# Designing a nanobody against a T5 Orf172 domain protein

The target was a bacteriophage T5 Orf172 DNA-binding domain-containing protein.

Target sequence: MNLYLYILVDPDKTSRCKVGITKNPDQRIKAYKTANPECYFSVVYIIPDRVHEKKVLSLLKEIFTVKSEYVHSSPKIVQNIIEGYLDDNEIDY

Starting nanobody, numbered sequentially along the chain: QVQLVESGGALVQPGGSLRLSCAASGFTSRLIASRWYRQAPGKEREWVAGMGADKSRISYEDSVKGRFTISRDDARNTVYLQMNSLKPEDTAVYYCNVFNDRFYWGQGTQVTVSS

Predicted starting complex, target first:
Amino acid sequence: MNLYLYILVDPDKTSRCKVGITKNPDQRIKAYKTANPECYFSVVYIIPDRVHEKKVLSLLKEIFTVKSEYVHSSPKIVQNIIEGYLDDNEIDY
Amino acid sequence: QVQLVESGGALVQPGGSLRLSCAASGFTSRLIASRWYRQAPGKEREWVAGMGADKSRISYEDSVKGRFTISRDDARNTVYLQMNSLKPEDTAVYYCNVFNDRFYWGQGTQVTVSS
């Protein structure tokens, strides 16, 4: 069973995005779309365990304001930070 | 071309002070994050201090709180680490790490605290 790290984007509010994990991205996005049909995952990564989500979130909180589970930065910048983290930890994605 | 050059590492007695500098050149936009790491012999590299996109967003590893101060001079595109009340356990190679469009690492500067 794979574990996935994702970036959730609301296309109307691209100055922020949410980072989360799930075992089932197809099911998870459907749950988000119930409240906001326009939202989507801009990226989804396979990760070996949830410690990486915790470390990614800690890193993002060091760099950006995080309010109500949203990182106050663009999805592309957040993507680059996450990929930098994954590269530094030798995690293929 | 992007370059990070750390400087200021030295041999110092316990209780002493050092100021590390990390001069960043070749960036086309401002630094979004600035961080210091250190690696002692035989140990993994560990995070020491960080400054986020807002310069008021600053954090420190517990063992250096109150002794170390991170700062950034945007006009000179330079990140600093002021280290006071140095202890032998602060002995390490100190690395600058910055984010702009990706993470960049410097080559490191050696700090040795010994009586």
């Amino acid at each position: 069973m794979n574990l996935y790290l994702y970036i959730l984007v609301d296309p109307d509010k691209t100055s922020r995005c949410k980072v989360g994990i799930t075992k089932n991205p197809d099911q998870r996005i459907k749950a988000y779309k119930t409240a906001n049909p326009e939202c989507y995952f801009s990226v989804v990564y396979i990760i070996p365990d949830r410690v990486h989500e915790k470390k990614v979130l800690s890193l993002l909180k060091e760099i950006f304001t995080v309010k109500s589970e949203y990182v106050h930065s663009s999805p592309k910048i957040v993507q680059n930070i996450i990929e930098g983290y994954l590269d530094d930890n030798e995690i293929d994605y | 071309q992007v370059q990070l050059v750390e400087s200021g590492g030295a041999l110092v007695q316990p209780g002493g002070s050092l100021r590390l500098s990390c001069a960043a050149s070749g960036f086309t936009s401002r630094l979004i994050a600035s961080r210091w790491y250190r690696q002692a012999p035989g140990k993994e590299r560990e995070w020491v201090a960080g400054m986020g996109a807002d310069k008021s967003r600053i954090s420190y590893e517990d063992s250096v709180k109150g002794r170390f101060t991170i700062s950034r001079d945007d006009a000179r595109n330079t990140v600093y680490l002021q280290m006071n009340s140095l202890k032998p356990e602060d002995t390490a190679v100190y690395y600058c790490n910055v984010f702009n469009d990706r993470f960049y690492w410097g080559q490191g500067t050696q700090v040795t605290v010994s009586s």

Every structure and binding effect described here was predicted by computer, and none was measured in a laboratory.

## I32→V and F103→L

There was reason to expect that I32→V in the binder's CDR1, together with F103→L in CDR3, would weaken binding. Both replacements trimmed a hydrophobic side chain. Neither this variant nor the starting design could be placed reliably on the target, so no contact explained the difference. We kept the starting design as the parent sequence.

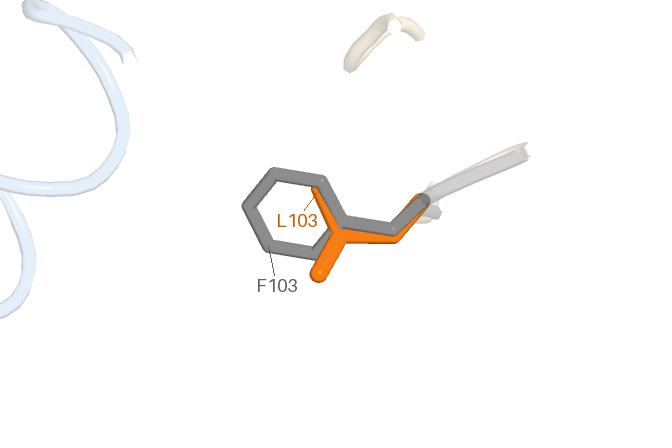
F103→L is shown with no target residue near enough to draw; in the close-ups, old side chains are gray, new ones orange and target residues blue. Only one of the repeated predictions is pictured each time, with dashes for its possible hydrogen bonds; the description keeps to bonds found in a majority of the models.

## G52→F and R57→Y

We next modified CDR2 through G52→F and R57→Y, and predicted affinity fell. The variant gained aromatic bulk and lost a positive charge, but its position on the target was still uncertain, leaving the cause open. The parent sequence stayed as it was.

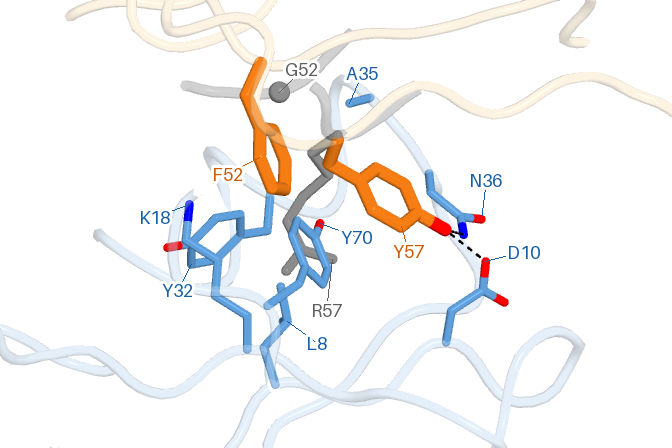
R57→Y and G52→F are shown with target residues including K18, Y32, N36 and Y70.

## A33→G and A53→Y

A33→G in CDR1, paired with A53→Y in CDR2, appeared detrimental to predicted binding. One removed a methyl group and the other added a large ring. Again there was no trustworthy binding arrangement to interpret, and we kept neither.

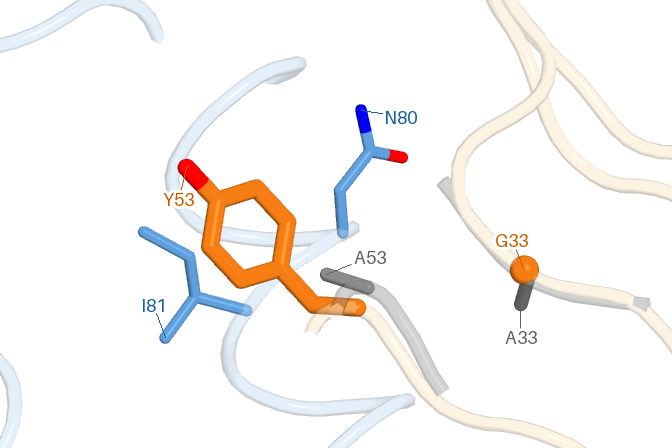
A53→Y and A33→G are shown with target N80 and I81.

## I58→T

When I58→T was introduced into CDR2 of the parent sequence, predicted binding improved. The smaller, more polar threonine made no consistent contact with the target, so any benefit was presumably indirect, perhaps through the shape of the loop. This variant became the parent sequence, and its modelled complex gave us an interface we could read.

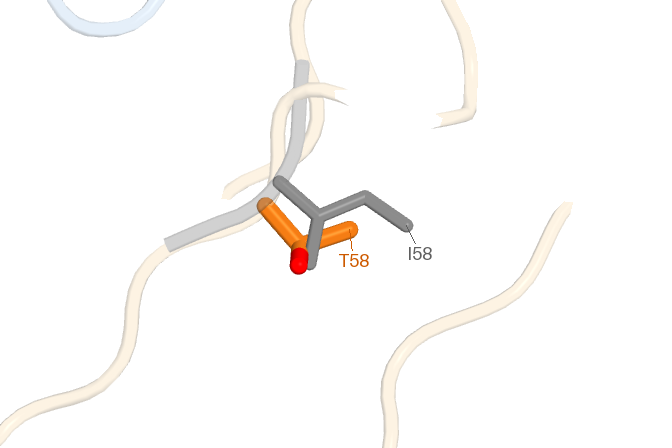
I58→T is shown with no target residue within drawing distance.

## R35→P and R57→F

There was reason to expect that R35→P in CDR1 and R57→F in CDR2 would together make binding much weaker. Binder R35 had formed a salt bridge with target E62. Binder R57 had hydrogen-bonded to the target's K61 backbone and T65, while lying against E62, I63 and F64.

Neither new side chain could supply those polar interactions, and proline might also have distorted the strand. The variant had no dependable placement and was set aside.

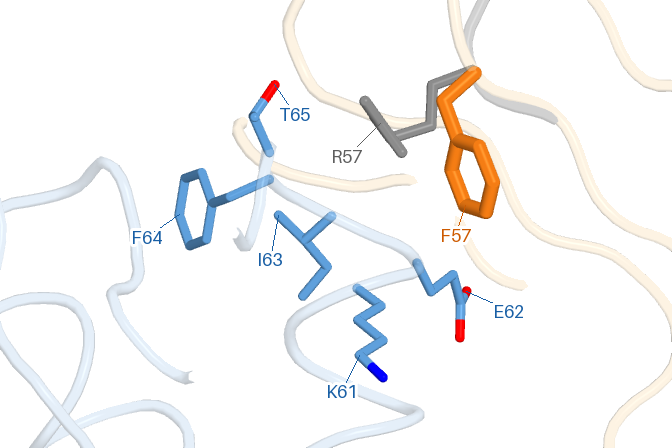
R57→F is overlaid on the parent complex beside target K61 through T65.

## R35→K and A53→V

With the binder modified through R35→K and A53→V in CDR2, computed affinity dropped sharply. The parent sequence had the salt bridge from R35 to target E62, and a backbone-to-backbone hydrogen bond from A53 to target I63. The variant no longer settled convincingly on the target.

Lysine preserved the charge but lacked arginine's broad hydrogen-bonding group, while branched valine might have crowded the backbone pairing. Either could have been responsible, and we dropped both.

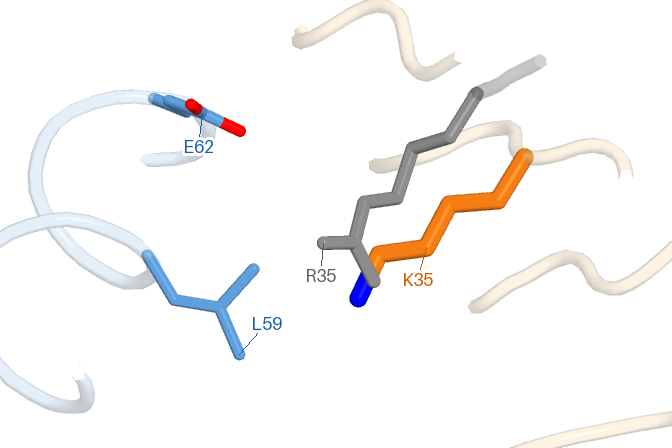
R35→K is shown with target L59 and E62.

## G52→Y and R57→L

G52→Y and R57→L appeared highly detrimental to binding in the prediction. Binder G52 had only grazed target E62 and I63, probably leaving little room for a ring, and leucine could not reproduce R57's hydrogen bonds to target K61 and T65. No reliable complex emerged, so the parent sequence stood. The earlier aromatic at position 52 had also fared poorly, though it too came with a replacement at 57.

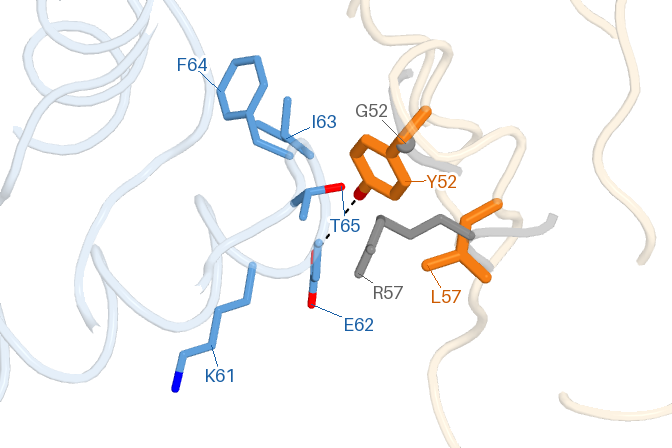
R57→L and G52→Y are shown with target K61 through T65.

## L31→F and I32→R

When L31→F and I32→R were introduced into CDR1, predicted binding declined steeply. Binder L31 had made no lasting contact, but I32 had rested against target F64. Putting a charge beside that hydrophobic ring was a plausible reason why the variant could not be positioned with confidence. We did not keep the pair.

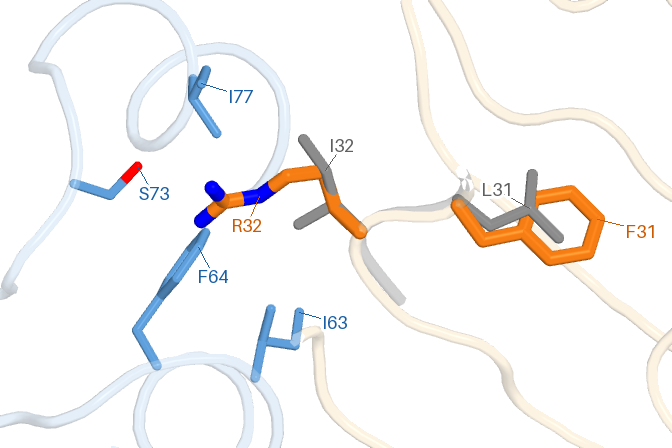
I32→R and L31→F are overlaid on the parent complex near target I63, F64, S73 and I77.

## A53→P and N100→L

There was reason to expect that A53→P, combined with N100→L in CDR3, would strengthen binding. Binder A53 had bonded to the backbone of target I63, whereas proline nestled against target F64 and I77, a hydrophobic surface suited to its compact ring. Position 100 had no stable contact before or after.

The surroundings rearranged too. Binder G52 took over the backbone pairing with target I63, framework Y37 hydrogen-bonded to target E62, and binder S59 bonded to that glutamate's backbone. Meanwhile binder I32 lost its packing on target F64, and R57 its packing on I63. The contacts pointed toward the proline, but the replacements were never separated. Both entered the parent sequence.

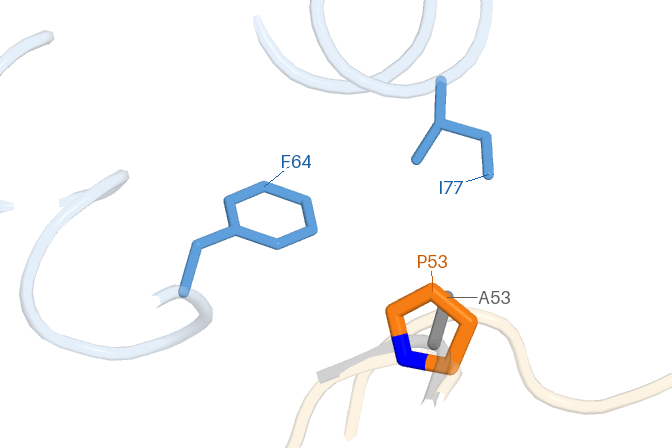
A53→P is shown with target F64 and I77.

## R57→F and S59→G

We then modified CDR2 through R57→F and S59→G, and modelled affinity fell a long way. Binder R57 by now only brushed target I63 and T65, but S59 held its hydrogen bond to the backbone of target E62. Glycine removed the hydroxyl and may have loosened the strand, while phenylalanine offered no polar substitute. The variant lacked a credible placement and was discarded.

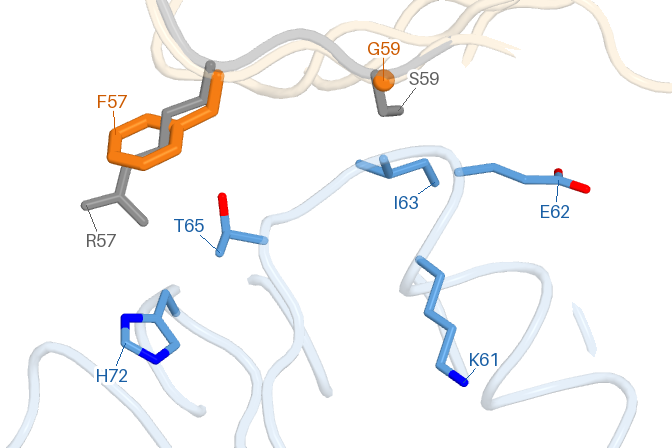
R57→F and S59→G are overlaid on the parent complex with target K61, E62, I63, T65 and H72.

## L31→F and R57→N

L31→F with R57→N appeared beneficial to predicted binding. Where arginine had made only glancing contact, binder N57 hydrogen-bonded to the target's I63 backbone and T65, and lay against F64. Binder I32 also gained packing on target I81. A short amide seemed to fit this exposed loop, offering polar bonds that the leucine and aromatics tried here had less means to make.

Binder F31, like the leucine before it, had no regular contact. Its presence in this variant suggested that I32→R had been the trouble in the earlier pair, although the parent sequence had since changed. We carried both replacements forward.

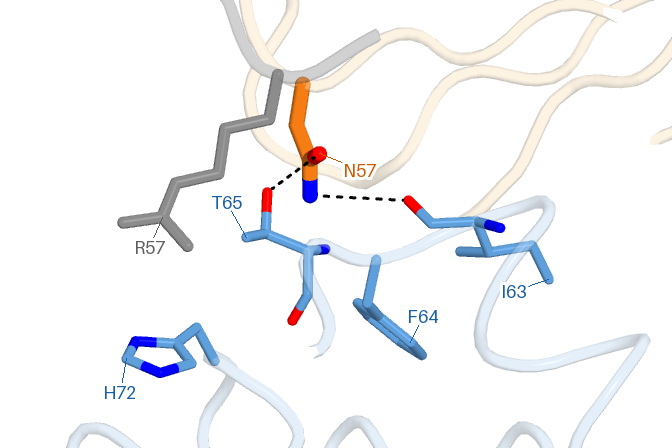
R57→N is shown with target I63, F64, T65 and H72.

## F99→L and F103→Y

When F99→L and F103→Y were introduced into CDR3, computed binding declined markedly. Binder F99 had covered target N80, I81 and G84, and F103 had covered target L59, I81, G84 and D88. Flat rings suit such a helical face, where glycine leaves room for a close approach.

Leucine gave up ring surface, and tyrosine added a hydroxyl that may have been hard to accommodate. The variant's placement became uncertain, and we retained both phenylalanines.

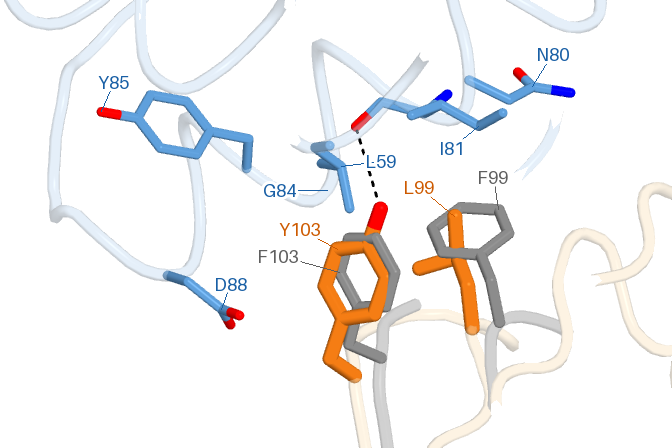
F103→Y and F99→L are shown with target L59, N80, I81, G84, Y85 and D88.

## R30→G and S34→T

There was reason to expect that R30→G and S34→T, both in CDR1, would make binding stronger. Neither position touched the target consistently, before or after, so contacts did not explain the gain. Glycine may have eased a turn, or threonine may have steadied the strand between binder A33 and R35. This variant became the parent sequence.

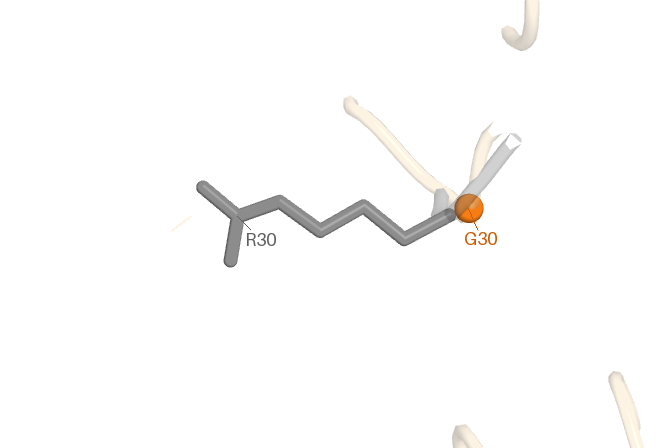
R30→G is shown with no target residue close enough to appear.

## A33→Y and P53→Y

Modifying the binder through A33→Y and P53→Y lowered its predicted affinity greatly. Binder A33 had sat against target I63, and P53 against target F64 and I77. These small side chains probably allowed a close fit that tyrosines would obstruct, and the variant found no well-defined position. We left the parent sequence unchanged.

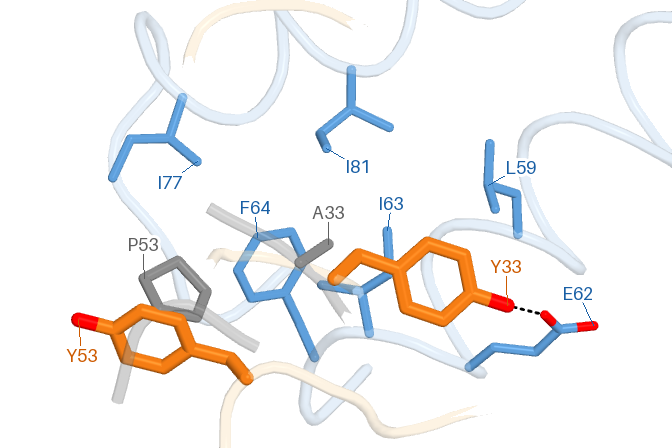
A33→Y and P53→Y are shown with target residues including I63, F64, I77 and I81.

## I32→F and F103→L

I32→F together with F103→L appeared strongly detrimental to modelled binding. Binder I32 had been just skimming target I77 and I81, while F103 spanned target L59, I81, G84 and D88. Leucine may have left that patch underfilled, or the new ring at 32 may have crowded the helix. With no reliable complex, we could not tell which, and kept neither.

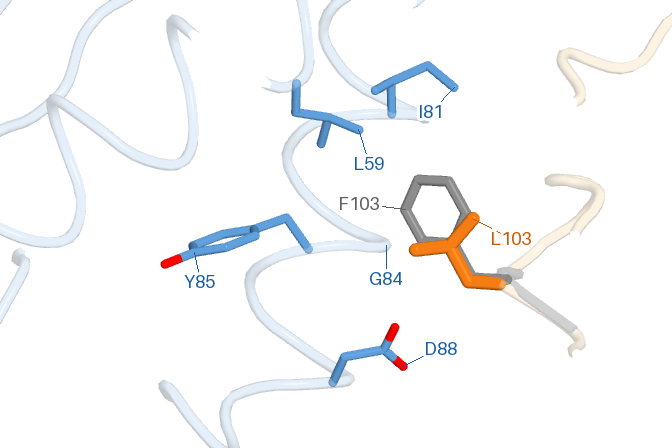
F103→L is overlaid on the parent complex with target L59, I81, G84, Y85 and D88.

## G50→S

When G50→S alone was introduced into CDR2, predicted binding declined severely. Glycine had scarcely reached target E62, whereas serine pressed against it. Binder N57 regained a bond to the target's I63 backbone, which had lapsed in the parent sequence, but lost the one to T65. Also gone were the hydrogen bonds from binder Y37 to target E62 and from binder G52 to target I63.

Even a small side chain apparently took space that this network needed. We kept the glycine.

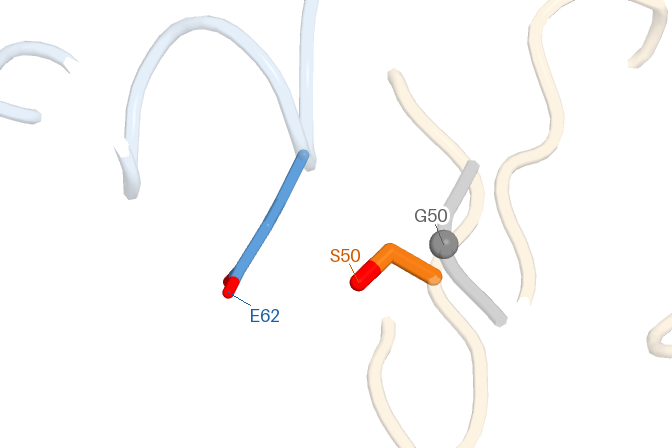
G50→S is shown beside target E62.

## F99→M

There was reason to expect that F99→M in CDR3 would make binding far weaker. Yet methionine lay against target N80 and I81, just as phenylalanine had, so the contacts alone did not account for the loss. A rigid, flat ring may have fitted better than a flexible chain, which would also agree with the leucine variant. The replacement was not retained.

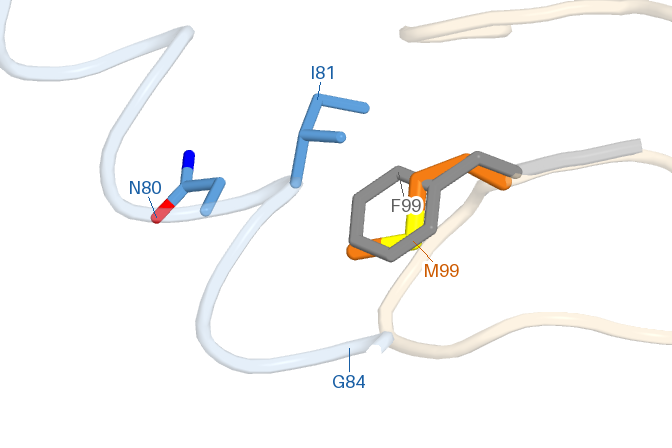
F99→M is shown with target N80, I81 and G84.

## What this target wants from a binder

The best design carried R30→G, L31→F, S34→T, A53→P, R57→N, I58→T and N100→L. It was predicted to bind far better than the start, although confidence in its interface was only moderate.

Final sequence: QVQLVESGGALVQPGGSLRLSCAASGFTSGFIATRWYRQAPGKEREWVAGMGPDKSNTSYEDSVKGRFTISRDDARNTVYLQMNSLKPEDTAVYYCNVFLDRFYWGQGTQVTVSS

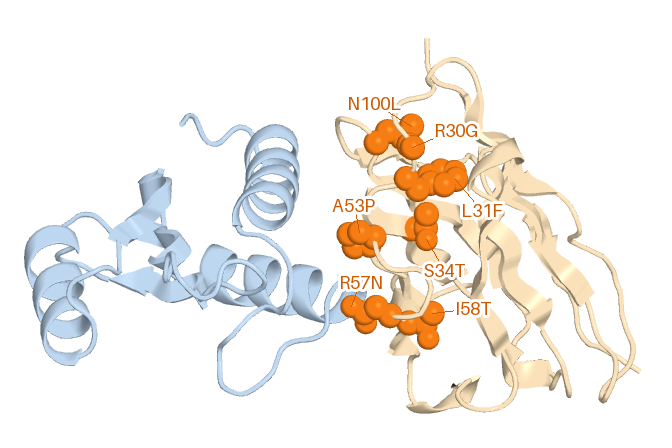
The final complex is shown with the target pale blue, the binder pale orange and side chains that differ from the start as orange spheres.

The predictions favored a binder that surrounded target E62, with a salt bridge from R35, hydrogen bonds from Y37 and S59, and packing from framework W47. They favored glycine at binder position 50 to leave room, and at 52, whose backbone paired with target I63. Along the same target loop, they preferred small nonpolar residues, binder A33 against I63 and P53 against F64 and I77, with the short polar N57 reaching T65. On the target's helices, they favored binder F99 over N80 and I81, and F103 over L59, I81, G84 and D88.

The clearest things to avoid, each tested alone, were serine at binder position 50 and methionine at 99. Paired replacements also argued, less directly, against large rings at 33, 52 and 53, a charge at 32, leucine or aromatics at 57, and the loss of R35, S59 or F103.